Client: Let's set out the two chains first. The target is the anaphase-promoting complex subunit 4-like WD40 domain-containing protein from Plectus sambesii, possibly one domain of it.
Target sequence: MSVVAGLATERHAPWEVSHALWNPRMDLLALASVDGQVALERALVSVWKKTWQVALADQESASGRGANKSVEALAWSPDGRVLAVGTADGFVFLLDTETGEVRHSFRTNN
The binder is a nanobody of 113 residues, numbered sequentially rather than by an antibody scheme.
Starting binder sequence: DVQLVESGGGLVQPGGSLRLSCAASESLSSNDILAWYRQGPGEQRELVAVILKRNIPGYADSVKGRFTISRDNAKNMVYLLMSNLRPEDTAVYYCNRLNDTPWGQGTQVTVSS

Structure prediction before any mutation:
């Protein structure tokens, strides 16, 4: 649980960043929080531009009362077009890189 | 390009079990997202299970509680243990890295009494 490059947390997140992961294809950084916020930011020469931000608690597959959307894992698809996000309440979300929309949601526990 | 070869399909009765295997042609990164898909007759290929780093799995609702995805990075293998199979699980099953190409030939699973 740390500040990614120091710049991302200090300039743009009203929430604590718990995970960060660079896109394998583009100058895009995924940022995630214990509150279930996921943001995608483009690195420019001296600034960062937020591409999108979503709250996982607002997704249709979010469970009801007591759901813990704290992000526990981030992973990119090889082509950089899908971001996978694992949450403490037992979901994996697949987000579209371009729009941040949830393409799929899965449960981690059987 | 990593090639993944599926095996272990077959004919099974409802309620039965099968274990599918997927062998990768090269070492898989622990950071790769690995997935099982299936395609039923006349249907589009659908994602049924994923597995992330640190073996965090995810399952579509239609298979949750019945299927278990796992990976063995030392052997470059991905597995899908299917139990309590139903006729609607009949499909060709494919393994791949998430959103990657090319596709293997798949392995046919047929659930019929």
């Amino acid at each position: 649980m740390s500040v990614v490059a120091g710049l991302a947390t200090e300039r743009h997140a009203p929430w604590e960043v718990s995970h960060a992961l660079w896109n394998p294809r583009m100058d895009l950084l995924a940022l995630a929080s214990v509150d279930g916020q996921v943001a995608l930011e483009r690195a420019l020469v001296s600034v960062w531009k937020k591409t999108w931000q979503v709250a996982l608690a607002d997704q249709e597959s979010a469970s009801g009362r007591g759901a813990n959307k704290s992000v526990e894992a981030l992973a990119w698809s090889p082509d950089g077009r899908v971001l996978a996000v694992g949450t403490a309440d037992g979901f994996v979300f697949l987000l579209d890189t371009e729009t941040g929309e949830v393409r799929h949601s899965f449960r981690t526990n059987n | 390009d990593v090639q993944l070869v599926e095996s272990g399909g077959g004919l099974v009765q409802p309620g039965g079990s099968l274990r599918l295997s997927c062998a990768a042609s090269e070492s898989l990164s622990s950071n790769d997202i690995l997935a099982w898909y299936r395609q039923g007759p006349g249907e589009q290929r659908e994602l049924v299970a994923v597995i992330l780093k640190r073996n965090i799995p995810g399952y579509a609702d239609s298979v949750k509680g019945r299927f278990t995805i796992s990976r063995d990075n030392a052997k470059n293998m991905v597995y899908l243990l299917m139990s309590n199979l139903r006729p609607e699980d009949t499909a060709v099953y494919y393994c791949n890295r998430l959103n990657d190409t090319p596709w293997g030939q798949g392995t046919q699973v047929t659930v019929s009494s």
Where does it sit?

Consultant: On exposed strands of the target and the loops beside them. The centre is largely nonpolar: A75, A84, V92, L94 and F106. Around it lie P78 and D79 in one loop, H104 and R107 on a strand, and a polar tail from T108 to N110. The binder's I33, L47, V50, L52 and L98 cover the nonpolar part. K53 and R54 hydrogen-bond to the target's backbone at L74 and E72, while R97, N99 and D100 meet the P78 loop. Everything here is computed, not measured: the structures are predicted, and each verdict comes from a model's score of the interface, not from a binding experiment.

Client: Start with I33V in CDR1. I33 lies against the target's A75, W76 and A84. What does a slightly smaller side chain do?

Consultant: Computed binding goes up, so V33 joins the working design. V33 itself keeps only A75, while the binder's L98 gains contact with S77. Valine stays nonpolar but is less bulky, which may let the surrounding residues settle better against this small-residue surface.

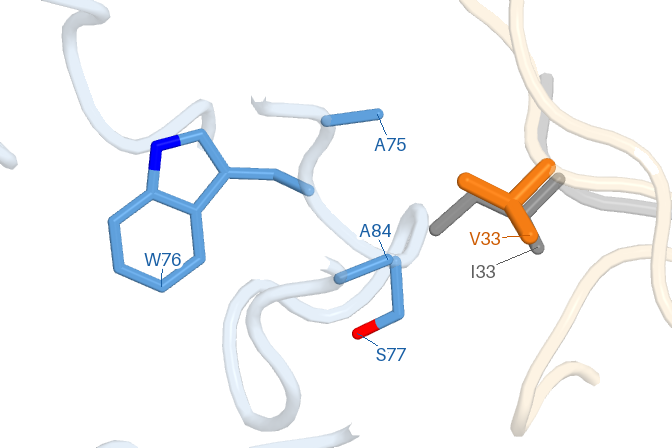
Close-up of I33V, with the old side chain gray, the new one orange and target residues A75, W76, S77 and A84 blue. Here and below, any dashes link polar atoms that lie close in one sampled model; only those that persist from model to model count as bonds in the text.

Client: Next, D100S in CDR3. D100 rests against the target's P78, and the edit removes its charge.

Consultant: This variant ranks level with the working design, which stays as it is. S100 has only a faint contact with P78. Proline offers nothing for a negative charge to pair with, so losing that charge probably costs little.

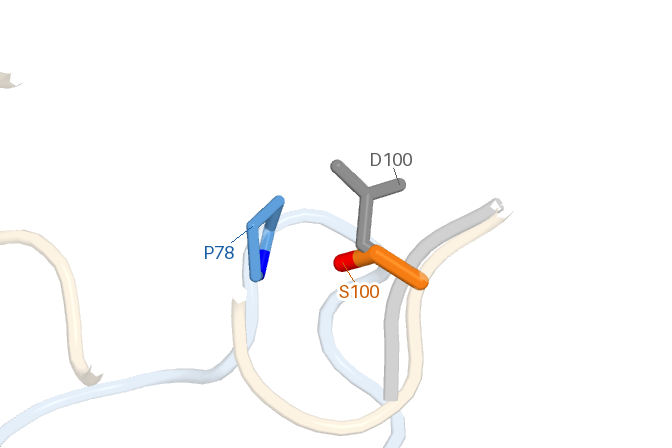
Close-up of D100S, with target residue P78 drawn.

Client: V50Y, then. V50 in CDR2 touches the target's F106. Does an aromatic residue suit that neighbour?

Consultant: It is predicted to be damaging, by a wide margin, and V50 stays. The model no longer settles on a reliable placement for the complex, so there are no new contacts to read. Tyrosine is much larger than valine, and the likely problem is fitting that bulk into the middle of the interface.

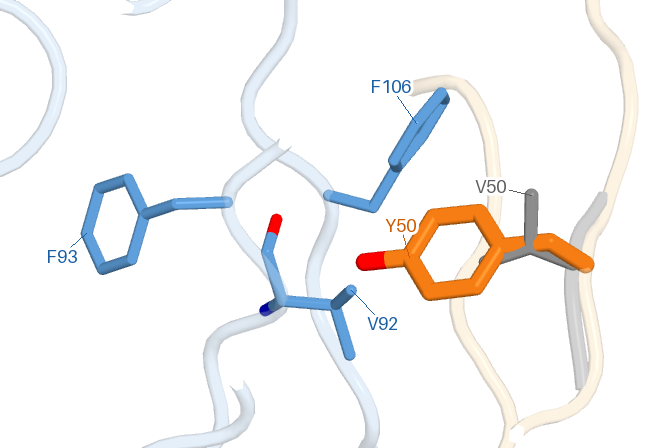
Close-up of V50Y, the variant laid onto the earlier design's pose, with target residues V92, F93 and F106 drawn.

Client: What about P57N, also in CDR2? P57 sits against the target's T108.

Consultant: Here there is a predicted gain, and N57 is carried forward alongside V33. N57 forms a hydrogen bond with T108, something proline's nonpolar side chain can't offer. Elsewhere, V33 now touches A84, V50 reaches V92 and I56 meets E72, though K53 loses its hydrogen bond to the backbone of L74. A polar side chain facing a polar threonine is the simplest explanation.

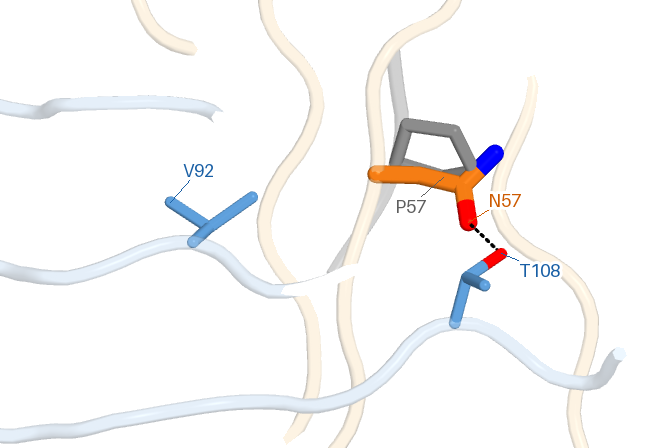
Close-up of P57N, with target residues V92 and T108 drawn.

Client: Now L52W. L52 in CDR2 covers the target's A84 and V92, and tryptophan could cover more.

Consultant: It does cover more, yet predicted affinity decreases sharply and L52 is kept. W52 touches A73, A84, V85, G86 and V92, but V33 loses both A75 and A84, and R54 loses its hydrogen bond to the backbone of E72. The large ring seems to claim space at its neighbours' expense.

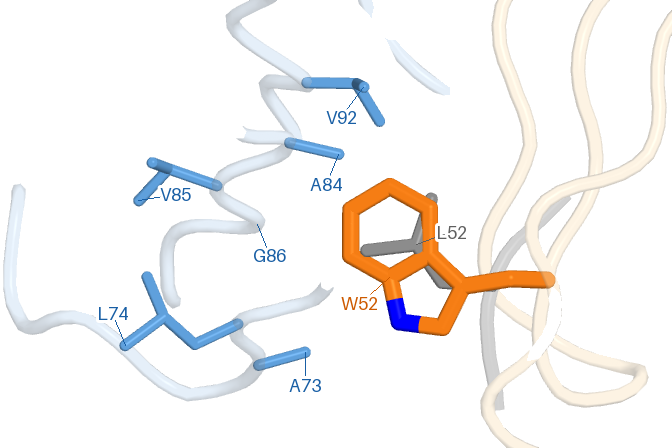
Close-up of L52W, with target residues A73, L74, A84, V85, G86 and V92 drawn.

Client: N31G in CDR1 strips a side chain away. N31 only grazes the target's A75.

Consultant: The prediction hardly moves, and N31 stays. G31 makes equally faint contact, with A75 and W76. Around it, L52 gains A75 and I56 gains A73, while R54 loses its hydrogen bond to E72's backbone. Since N31 contributed so little contact, there was probably little to lose.

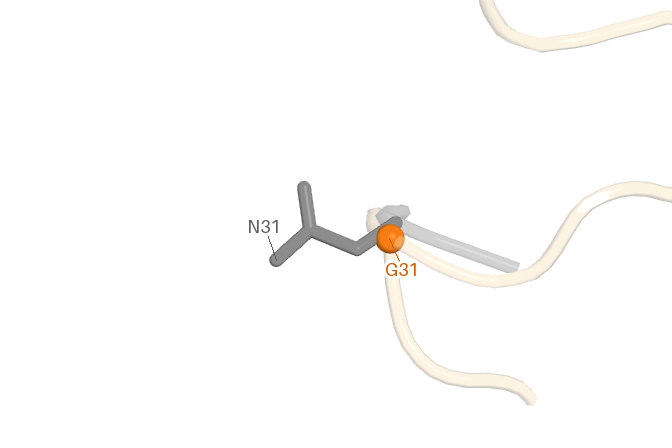
Close-up of N31G, where no target residue is close enough to be drawn.

Client: Y59F removes a single hydroxyl in CDR2. Y59 touches the target's T108 and N109, and its backbone hydrogen-bonds with the backbone of R107.

Consultant: The variant is predicted to be tolerated, with no real change in rank, so Y59 remains. F59 keeps every one of those contacts. The aromatic ring and the backbone pairing appear to do the work here, not the hydroxyl.

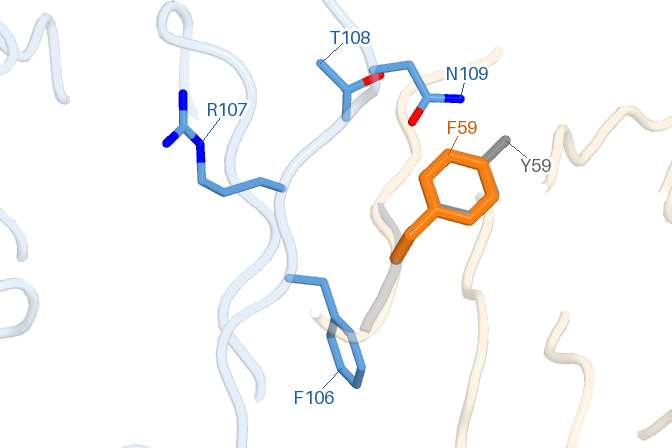
Close-up of Y59F, with target residues F106, R107, T108 and N109 drawn.

Client: And R97I in CDR3? R97 lies against the target's P78, and isoleucine would be nonpolar like the proline.

Consultant: This one ranks far lower, and R97 is retained. I97 still touches P78; the listed loss is elsewhere, where the binder's A60 no longer meets F106. Isoleucine lacks arginine's positive charge, which may matter, but the contacts don't really account for so large a drop.

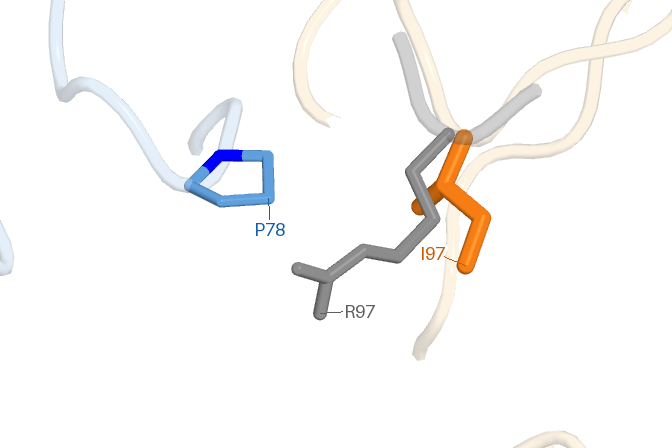
Close-up of R97I, with target residue P78 drawn.

Client: G58N puts a side chain on a CDR2 glycine. G58 lies close to the target's V92, F106, R107 and T108 but makes only slight contact.

Consultant: Computed binding goes down, so G58 stays. N58 does find partners: it touches F91 and V92 and hydrogen-bonds to V92's backbone. But the whole pose shifts, V50 loses F106, I56 swaps E72 for G86, G90 and V92, and N57 loses its hydrogen bond to T108. There may simply be little room for a side chain at this point.

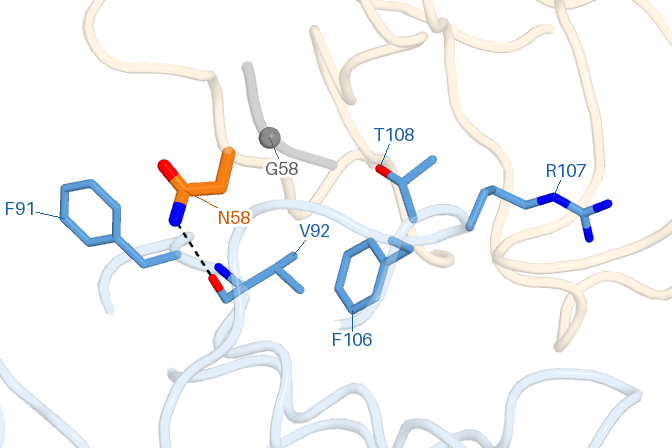
Close-up of G58N, with target residues F91, V92, F106, R107 and T108 drawn.

Client: Would a smaller one fit? G58S replaces the same glycine, with its same slight contacts.

Consultant: No: the predicted loss is large, and glycine is kept again. S58 touches V92 and F106 and hydrogen-bonds to F106's backbone, yet N57's hydrogen bond to T108 is lost once more. Even a small side chain appears to crowd this spot.

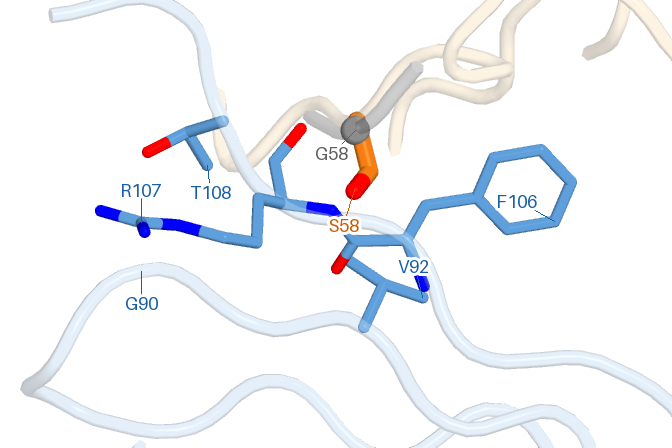
Close-up of G58S, with target residues G90, V92, F106, R107 and T108 drawn.

Client: Back to CDR3 with N99Y. N99 hydrogen-bonds to the target's D79 and also touches V82.

Consultant: The two rank about equally, and N99 stays. Y99 gives up D79, keeps V82 and forms a hydrogen bond with H104. V33 loses A84 and L98 loses V82. Tyrosine can be both polar and nonpolar in its contacts, so the new ones may roughly offset those lost.

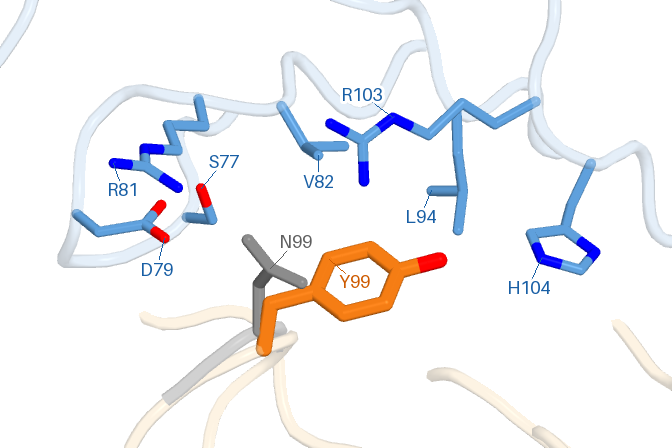
Close-up of N99Y, with target residues S77, D79, R81, V82, L94, R103 and H104 drawn.

Client: V50L returns to the position where tyrosine was tried. V50 now touches the target's V92 and F106.

Consultant: Leucine leaves the ranking essentially unchanged, so V50 remains. L50 touches the same two residues; L52 gains A75 and V33 loses A84. Leucine is nonpolar and only modestly larger than valine, which fits the idea that tyrosine's trouble was its bulk.

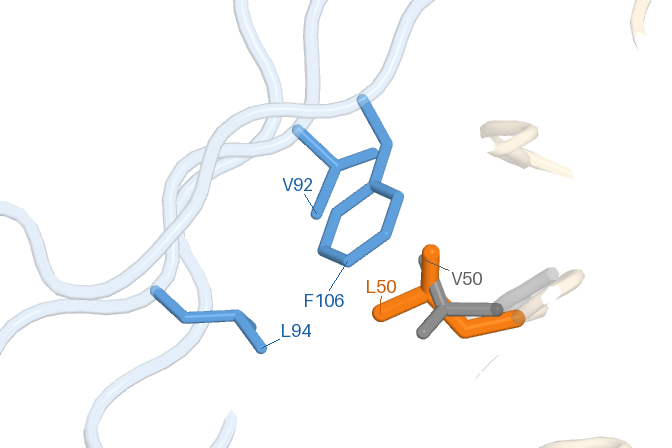
Close-up of V50L, with target residues V92, L94 and F106 drawn.

Client: D100Y also revisits a position. D100 still rests on the target's P78. Does a ring improve on that?

Consultant: Not noticeably: the prediction is flat and D100 stays. Y100 also touches P78. With serine and tyrosine both matching aspartate, this position seems indifferent to charge and size alike.

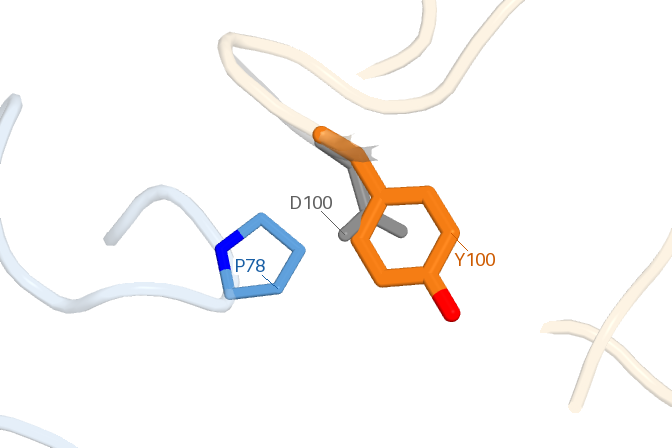
Close-up of D100Y, with target residue P78 drawn.

Client: One more at the glycine: G58L, a nonpolar choice beside the target's V92 and F106, which G58 only skims.

Consultant: It is predicted to be strongly damaging, and G58 holds. The model gives no dependable pose, so no contacts can be described. Asparagine, serine and leucine differ in polarity but all add a side chain, and that shared feature is the likeliest problem.

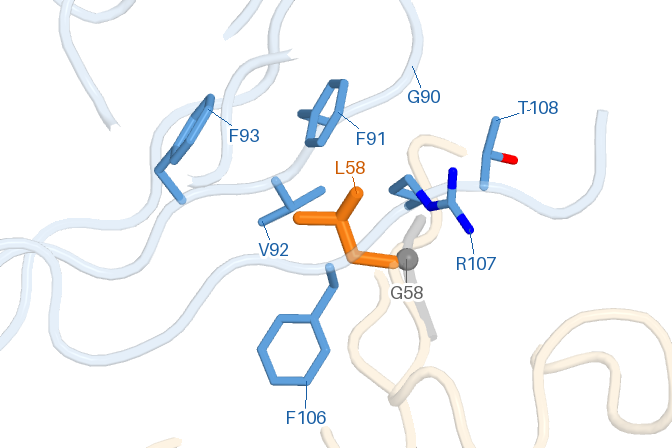
Close-up of G58L, the variant laid onto the earlier design's pose, with target residues G90, F91, V92, F93, F106, R107 and T108 drawn.

Client: L98F in CDR3 swaps one nonpolar side chain for another. L98 touches the target's S77, V82 and L94.

Consultant: Predicted affinity falls steeply, and L98 stays. Again the predicted complex is too uncertain to yield contacts. Phenylalanine is bulkier and more rigid than leucine, so a poor fit is plausible, though unproven.

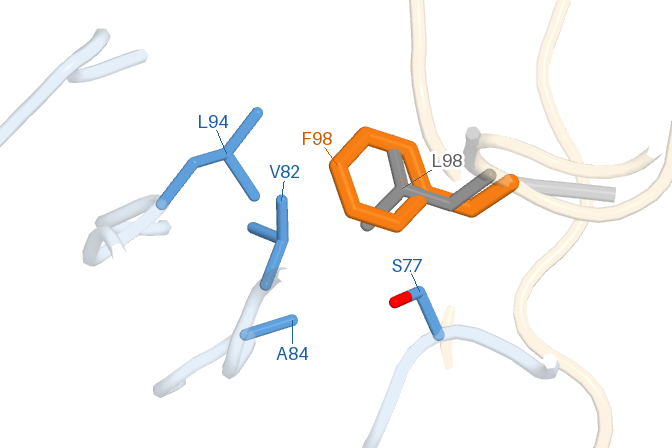
Close-up of L98F, with target residues S77, V82, A84 and L94 drawn.

Client: I56V trims a CDR2 side chain that touches the target's E72.

Consultant: Nothing much changes in rank, and I56 is kept. V56 touches A73 instead, L52 gains A73 and A75, and R54 loses its hydrogen bond to E72's backbone. The two side chains are similar in character, which probably explains the tolerance.

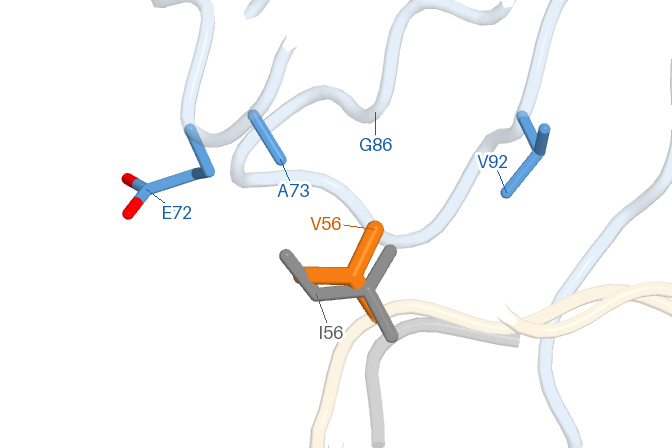
Close-up of I56V, with target residues E72, A73, G86 and V92 drawn.

Client: R54N tests that hydrogen bond directly, since R54 makes it to the backbone of E72.

Consultant: The edit is neutral by prediction, and R54 stays. N54 has no lasting contact with the target. The hydrogen bond apparently adds little, consistent with its loss in the similarly neutral N31G and I56V variants.

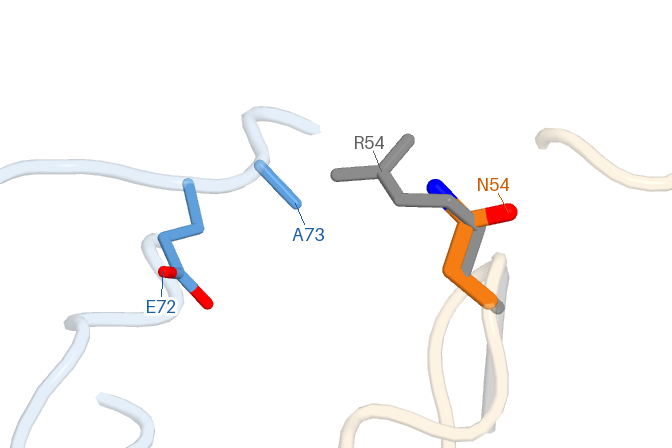
Close-up of R54N, with target residues E72 and A73 drawn.

Client: Last, V33F. V33 touches the target's A75 and A84. Could an aromatic ring do more there?

Consultant: The predicted loss is large, so V33 stands. F33 keeps A84 and adds L94 but gives up A75. A60 also loses F106, and N99 loses both D79 and V82. The bulky ring probably disturbs its surroundings.

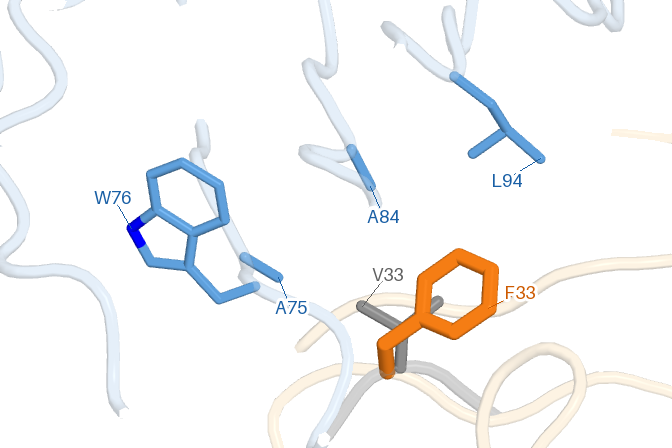
Close-up of V33F, with target residues A75, W76, A84 and L94 drawn.

Client: So which design finishes on top?

Consultant: The starting nanobody with I33V and P57N, which ranks far better than the start by prediction.
Final binder sequence: DVQLVESGGGLVQPGGSLRLSCAASESLSSNDVLAWYRQGPGEQRELVAVILKRNINGYADSVKGRFTISRDNAKNMVYLLMSNLRPEDTAVYYCNRLNDTPWGQGTQVTVSS

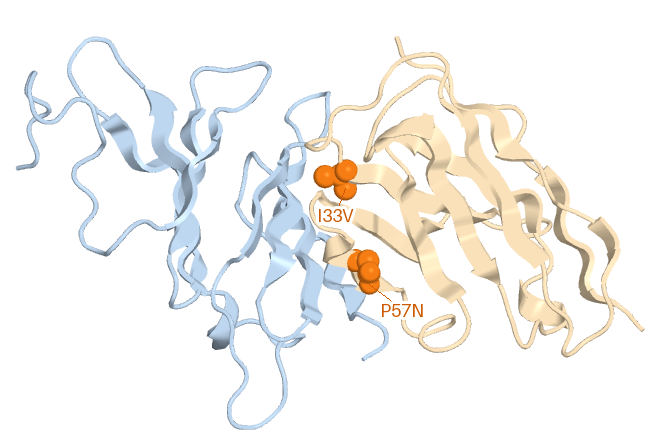
The whole final complex, target pale blue and binder pale orange, with the side chains that differ from the start as orange spheres.

Client: What does this target want from a binder?

Consultant: The predictions favor compact nonpolar side chains over the central patch. At 33, valine beats isoleucine and phenylalanine fares badly. At 50, valine and leucine are equivalent, but tyrosine is not accepted. Leucine is preferred to tryptophan at 52 and to phenylalanine at 98. Extra contacts are no guarantee, as L52W shows.

At the polar edge, asparagine at 57 suits T108 better than proline does. Position 58 should stay glycine, since all three replacements lose. Arginine at 97 is worth keeping over isoleucine, though the reason remains unclear.

Other positions leave freedom in the edits tried: 31, 54, 56, 59, 99 and 100 all accept changes without a clear predicted gain or loss. At 59, keep an aromatic ring, because only phenylalanine was tested. Whether any of these designs truly binds is still unknown.